The target is the glutaredoxin-like protein DUF836 from Actinomycetes.

Target sequence: MRTVKLTLIGKPGCHLCDDAREVIAGVRADAASRGVSTELEELDILQDPALARKYAEHIPVVQIGGKQHAIWRVDAVRLTAAIDKAARGGIFSQFVKDSPS

Starting binder: LVREVYREIEDLILNRGKSTSEAYEFLYYRAERSGSPRLEELADRFNEIAERRFMGQPDDHGDAGILRMRRAILKELRKAADEIAQ

Predicted structure:
């Protein structure tokens, strides 16, 4: 079982960022109830000018395993599916290599 | 109404120093408060345009690159507003 890394990039005072955080929390709780482990890292663009230059136009940004998943709005159904896919990424890769063709 | 809201977004970005993220937030909540399907569609189009350009542009643009991106997004958003208003 693979822990899925999530990143939320935003800033204080951003209402869309607060909305995204709430959606992510619900999706993570649901995943945990199904035995799918996640870790969430939150980054604040006000703490790092390089982050601000890269992401300020698009916050909130949600990444899964360092890959862009969504900007501005987060859909719970789509995020759940993406987490499940990422959790199986290593398992799928193993199946493709070892599966009879 | 849609063209008037577009002009408010343009003003936020070009004259008031707001990021496209901040301008989108303005539009999103304006649409939610009004219940207008046309403003909701404009908000969806704004998100689609911005996401596409984020994926297609280099991340390391300086201030001039950010301004070019903002202007490019506004140009597409204006076209969307005109289409929706028709």
């Amino acid at each position: 079982m693979r822990t899925v890394k999530l990143t939320l990039i935003g800033k204080p005072g951003c209402h869309l960022c607060d909305d995204a955080r709430e959606v992510i929390a619900g999706v993570r709780a649901d995943a945990a109830s199904r035995g799918v482990s996640t870790e969430l890292e939150e980054l604040d663009i006000l703490q790092d000018p390089a982050l601000a230059r890269k992401y300020a136009e698009h916050i909130p940004v949600v990444q899964i395993g360092g890959k862009q998943h969504a900007i501005w709005r987060v859909d719970a159904v789509r995020l759940t599916a993406a987490i499940d896919k990422a959790a199986r990424g290593g398992i799928f890769s193993q199946f493709v290599k070892d599966s009879p063709s | 109404l849609v063209r008037e809201v577009y002009r408010e977004i343009e003003d936020l970005i070009l004259n008031r120093g707001k990021s496209t993220s901040e301008a989108y937030e303005f539009l999103y909540y304006r649409a939610e408060r009004s219940g207008s399907p046309r403003l909701e569609e404009l908000a969806d189009r704004f998100n689609e345009i911005a996401e596409r350009r984020f994926m297609g542009q280099p991340d390391d643009h300086g201030d001039a690159g950010i301004l070019r991106m903002r202007r490019a997004i506004l140009k597409e958003l204006r076209k969307a507003a005109d289409e929706i208003a028709q």

All structures and binding outcomes here are computed predictions, and none has been measured.

## Design 1: S21D

The binder's S21, in helix 2, lies against target loop residues E57, H58, I59 and W72, hydrogen bonding to the backbone at E57 and I59. With S21D, the design ranks lower than its parent, the starting binder. Aspartate loses the bond to I59 and brings a negative charge close to E57, so repulsion probably contributes.

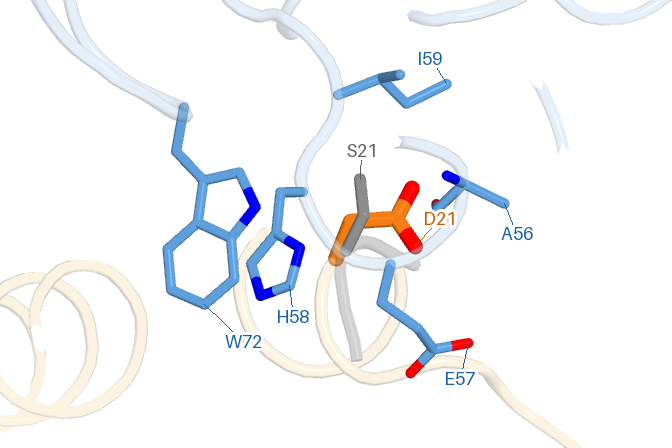
S21D near target E57, H58, I59 and W72, with the old side chain in gray, the new one in orange and target residues in blue. Dashes in these pictures mark polar contacts in a single prediction; the text follows the consensus of the predictions, so the two can differ.

## Design 2: Y28K and R70Y

Binder Y28, in helix 2, rests on target L16 and R73 and hydrogen bonds to R73, while R70, in helix 4, forms a salt bridge with target E57. Predicted affinity decreases with Y28K and R70Y. Lysine finds no lasting contact, and tyrosine trades the salt bridge for a neutral hydrogen bond and packing. Either loss could be responsible.

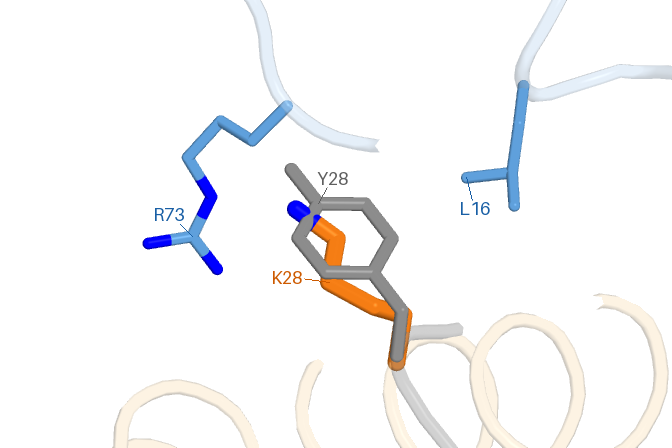
Y28K with target L16 and R73.

## Design 3: S21V, E25S and N47K

Alongside S21V, this design edits binder E25, which touches target H15 and L16 from helix 2, and N47, which meets target W72 from helix 3. Its ranking is essentially unchanged, and the parent stays. V21 loses serine's hydrogen bonds and S25 only grazes L16, but K47 reaches target R73 and binder E51 gains a bond to the target's I71 backbone. Gains and losses may cancel.

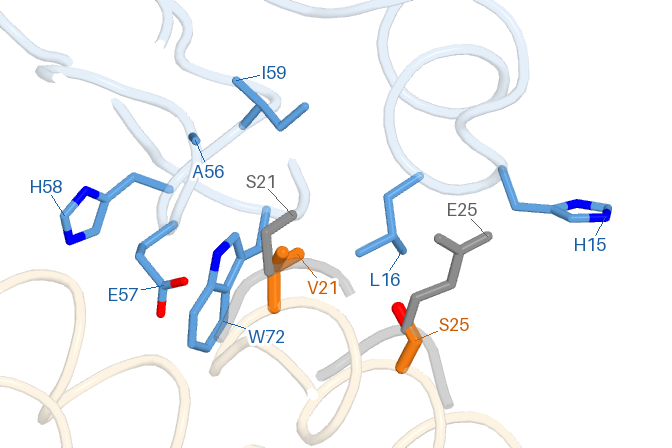
S21V and E25S with target H15, L16, E57, I59 and W72.

## Design 4: S19T

Binder S19 sits in the loop before helix 2, touching target E57. S19T outperforms the parent in silico and is carried forward. Threonine also contacts target A56, and binder E51 gains a hydrogen bond to the target's I71 backbone. The added methyl group plausibly improves the fit while preserving the hydroxyl.

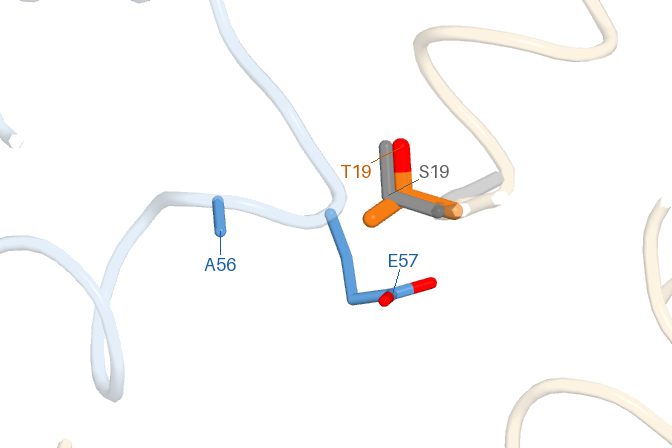
S19T beside target A56 and E57.

## Design 5: S21E, N47Y and F54L

These edits replace binder S21 at the target's E57 loop, N47 at its W72, and F54, whose ring extends from helix 3 across target Y55, H58, V61, Q68 and I71. The modelled interaction gets much weaker. E21 loses serine's hydrogen bonds, and L54 shifts toward E57 and W72, leaving Y55, V61 and Q68. Y47 gains a bond to the I71 backbone, which evidently cannot offset the combined damage.

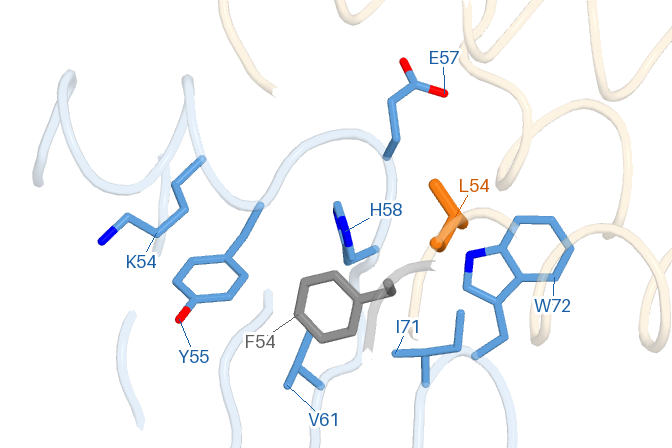
F54L among target Y55, E57, H58, V61, I71 and W72.

## Design 6: E22D and M55L

Binder E22, in helix 2, pairs with target K11, and M55, in helix 3, lies along target strand residues Q68, H69 and A70. E22D with M55L leaves predicted affinity about level, and neither is kept. Aspartate preserves the salt bridge, while leucine touches only Q68, suggesting that methionine's longer reach is dispensable.

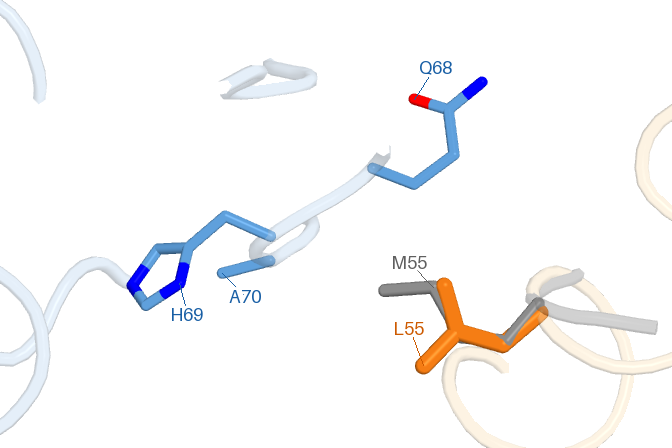
M55L next to target Q68, H69 and A70.

## Design 7: Y24N and A50N

Binder Y24, in helix 2, covers target L16, W72 and R73, and A50, in helix 3, also touches W72. With asparagine at both positions, the design is expected to be a far weaker binder. N24 retains only W72, while N50 adds I71 contact and a hydrogen bond to H58. Lost aromatic packing and crowding beside W72 are both plausible causes.

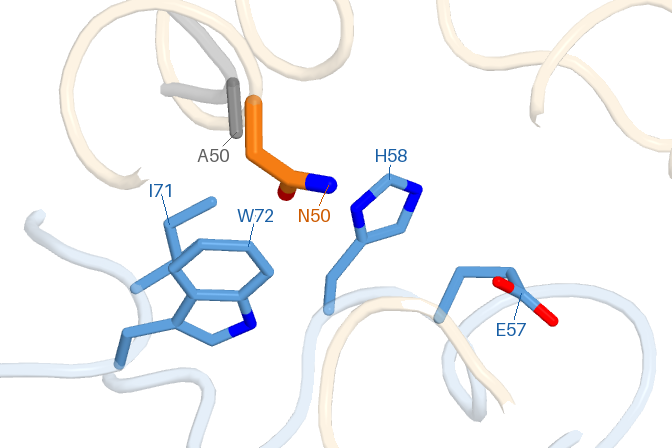
A50N with target H58, I71 and W72.

## Design 8: R70P

R70P replaces the binder arginine that pairs with target E57. The design ranks lower. Proline hardly reaches E57, and binder I66 and M69 lose their contacts with it too. Proline lacks both a charge and a backbone NH, so the cost may combine a broken salt bridge with distortion of helix 4.

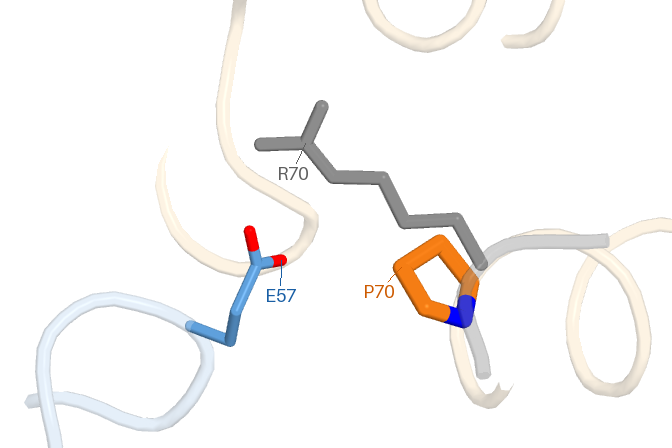
R70P and target E57.

## Design 9: S21V

Here S21V is the only edit, replacing the binder serine that bonds to the target backbone at E57 and I59. Predicted affinity decreases. Valine still touches E57, I59 and W72, but both hydrogen bonds disappear, as does binder E22's salt bridge to target K11. Packing seems a poor substitute for the hydroxyl, and the companion edits in design 3 may have masked that cost.

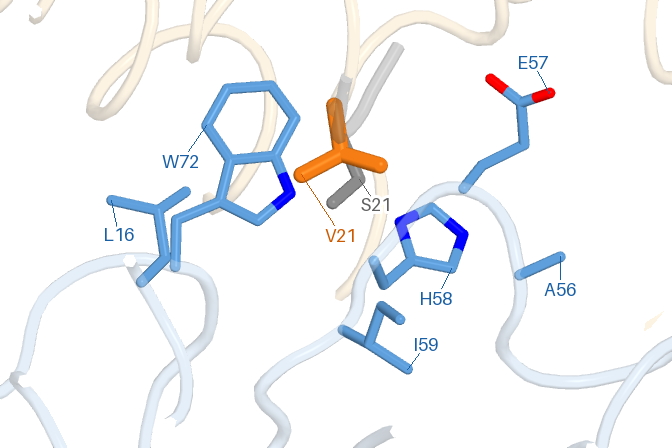
S21V among target E57, H58, I59 and W72.

## Design 10: E22R, E51N and R70P

Binder E22 and R70 form salt bridges to target K11 and E57, while E51, in helix 3, touches target I71 and bonds to its backbone. The three edits together underperform badly in silico. R22 puts a positive charge near K11 and P70 has no stable contact, though N51 keeps the backbone bond. Repulsion may compound the penalty already seen for proline.

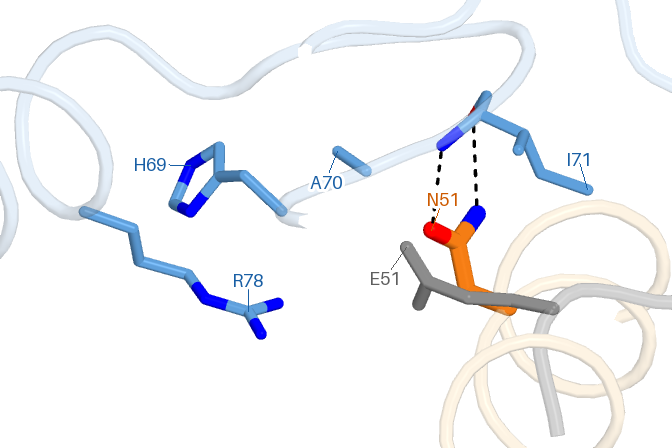
E51N with target H69, A70, I71 and R78.

## Design 11: M69S

Binder M69 leans from helix 4 onto target E57. M69S makes no appreciable difference to the ranking and is not adopted. Serine has no persistent contact with the target, so this packing probably contributes little.

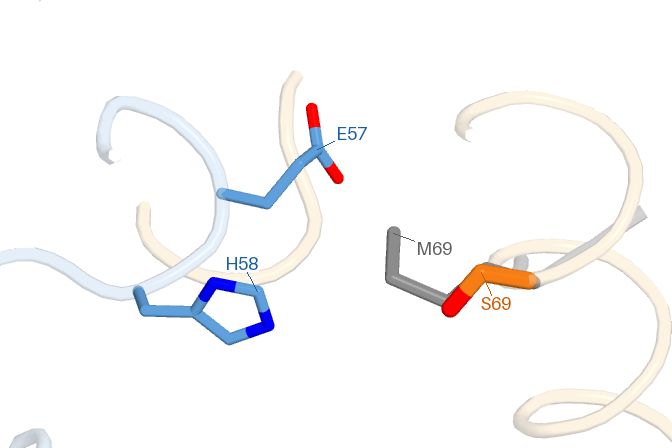
M69S near target E57 and H58.

## Design 12: E22N and A50V

E22N removes the binder charge facing target K11, and A50V enlarges the alanine against target W72. The modelled interaction weakens sharply. Asparagine only brushes K11, while valine touches I71 as well as W72. Design 3 lost the same salt bridge without a net cost, which points toward crowding at position 50, although neither edit is isolated.

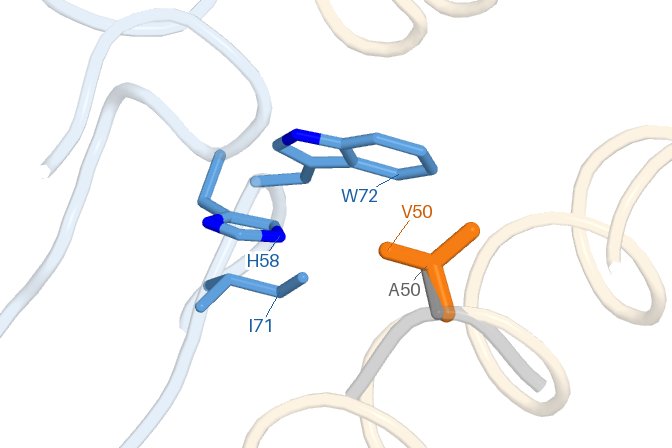
A50V with target H58, I71 and W72.

## Design 13: T20L and N47Q

Binder T20, in helix 2, hydrogen bonds to target E57 and touches W72, which binder N47 also contacts. With T20L and N47Q, predicted affinity increases, and this design becomes the parent. Leucine keeps the bond from its own backbone to E57 and lies against E57 and W72. The longer glutamine bonds to the target backbone at I71 and R73. Nonpolar cover and extra polar reach could each help.

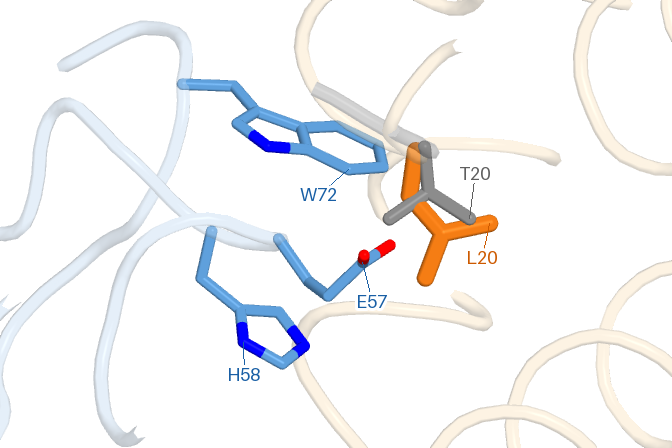
T20L beside target E57, H58 and W72.

## Design 14: F54H

The binder's F54 spans target Y55, H58, V61, Q68 and I71. F54H is expected to bind more weakly. Histidine hydrogen bonds to H58 and Q68 but loses Y55, V61 and I71, and binder M55 slips off target H69 and A70. This patch appears to value broad hydrophobic coverage over new polar bonds.

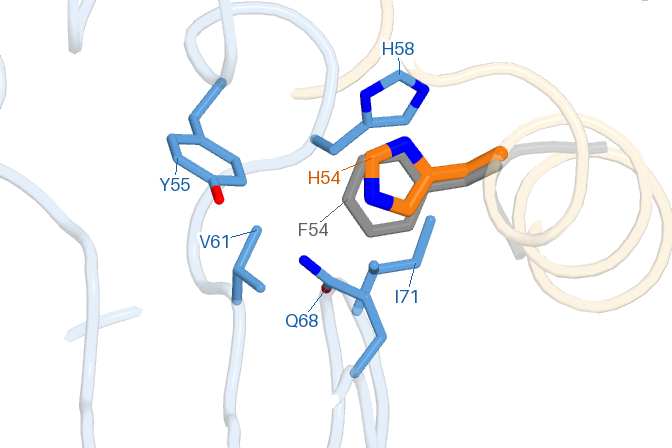
F54H among target Y55, H58, V61, Q68 and I71.

## Design 15: E25K and E51D

In this parent, binder E25 touches target L16, and E51 contacts target I71 and bonds to its backbone. E25K with E51D ranks lower. Lysine still meets L16, but the shorter aspartate bonds to Q68 instead of I71. The binder also loses its salt bridge to target K11 and M55's contacts with target H69 and A70. Either the charge reversal or the shorter reach could be the cause.

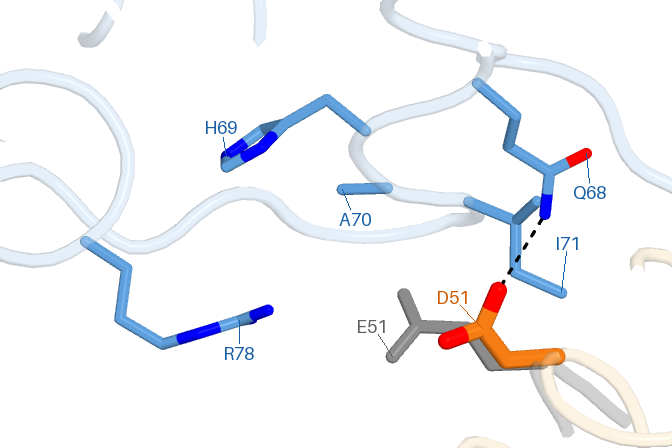
E51D with target Q68, H69, A70 and I71.

## Design 16: S21W

S21W puts a bulky ring where the binder's serine touches target I59 and bonds to its backbone. It underperforms the parent in silico. Tryptophan reaches target K11, C14 and W72 and bonds to the A56 backbone, but the I59 bond and binder E22's salt bridge are lost. The extra surface apparently fails to replace those polar interactions.

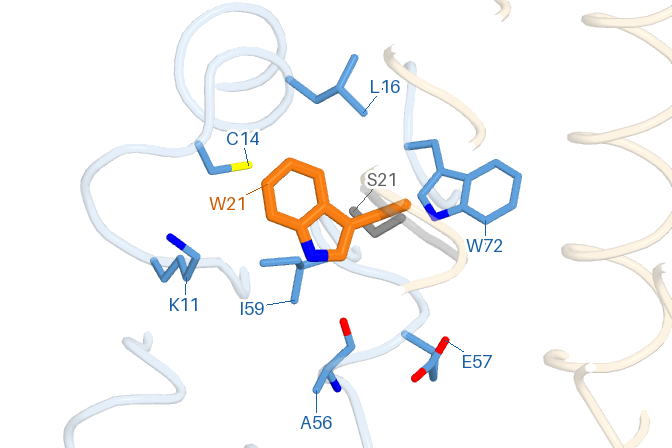
W21 replacing serine in the S21W edit, near target K11, C14, A56, I59 and W72.

## Design 17: D59E

Binder D59 lies in the loop after helix 3, with no consistent target contact in this parent. The ranking holds steady with D59E, which is not retained. Glutamate also stays clear of the target, so its extra length seems to add nothing.

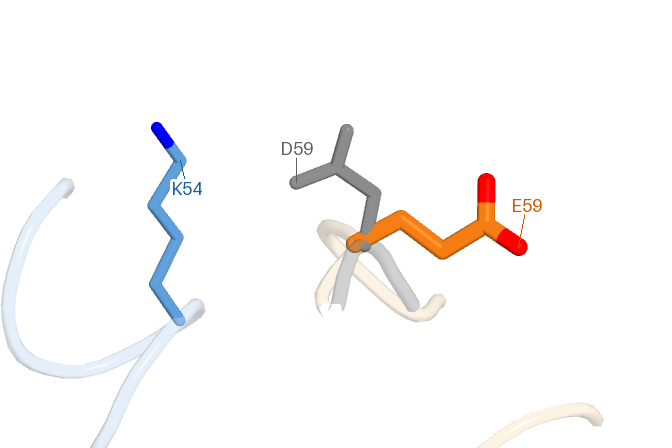
D59E and target K54.

## Design 18: Y29Q, E40M and D59I

Binder Y29, in helix 2, touches target H15 and hydrogen bonds to target D19, while binder E40, in helix 3, and D59 have no regular contacts. The modelled interaction gets stronger, and all three edits are kept. Q29 only skims H15, I59 lightly touches target H58, and M40 stays off the target. These contacts do not explain the gain. An indirect effect is possible, since binder S21 adds hydrogen bonds to target W72 and to the backbone at E57 and H58.

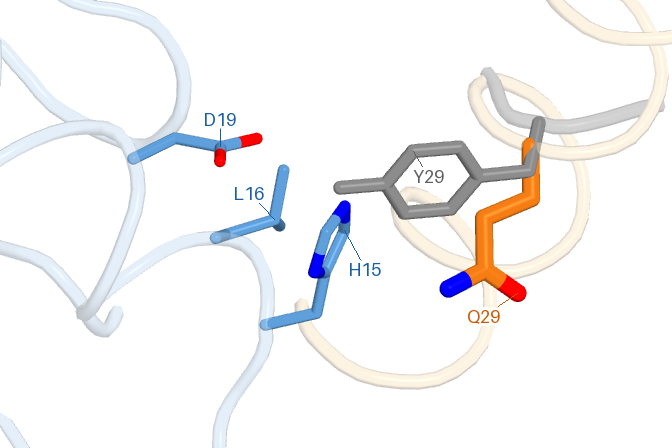
Y29Q with target H15, L16 and D19.

## What the predictions favor

Design 18 is the best overall, carrying S19T, T20L, Y29Q, E40M, N47Q and D59I. It ranks far above the starting binder, and its interface is predicted with confidence.

Final binder: LVREVYREIEDLILNRGKTLSEAYEFLYQRAERSGSPRLMELADRFQEIAERRFMGQPIDHGDAGILRMRRAILKELRKAADEIAQ

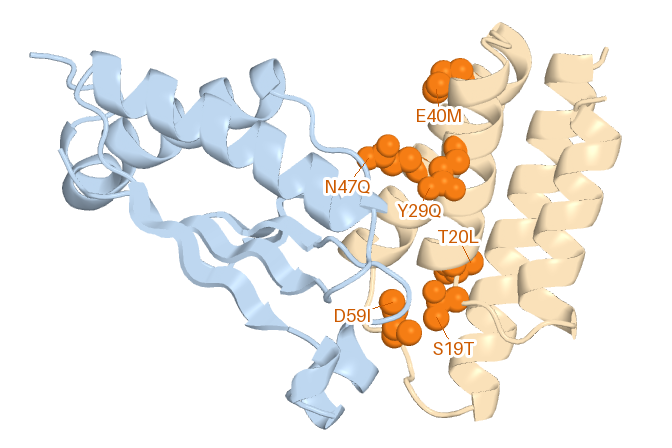
The final complex, with the target in pale blue, the binder in pale orange and side chains that differ from the start as orange spheres.

The predictions favor a binder that grips the target's E57 to I59 loop and surrounds its W72. At the loop, they prefer threonine at binder position 19, a small serine at 21 to bond to the target backbone, and arginine at 70 to pair with E57. Around W72, they favor binder L20, aromatic Y24, compact A50 and a Q47 that reaches the target backbone, though these preferences rest on combined edits.

Binder position 54 does best with phenylalanine's broad hydrophobic ring. Less certain preferences are an acid at 22 facing target K11, tyrosine at 28 against target R73, and glutamate at 51 beside target I71. Binder positions 55, 59 and 69 appear more tolerant.

The predictions argue against acidic, branched or bulky residues at binder position 21, proline at 70 and histidine at 54, and more tentatively against enlarging A50 or placing a positive charge opposite target K11. New contacts tend not to pay when they displace loop hydrogen bonds or hydrophobic packing.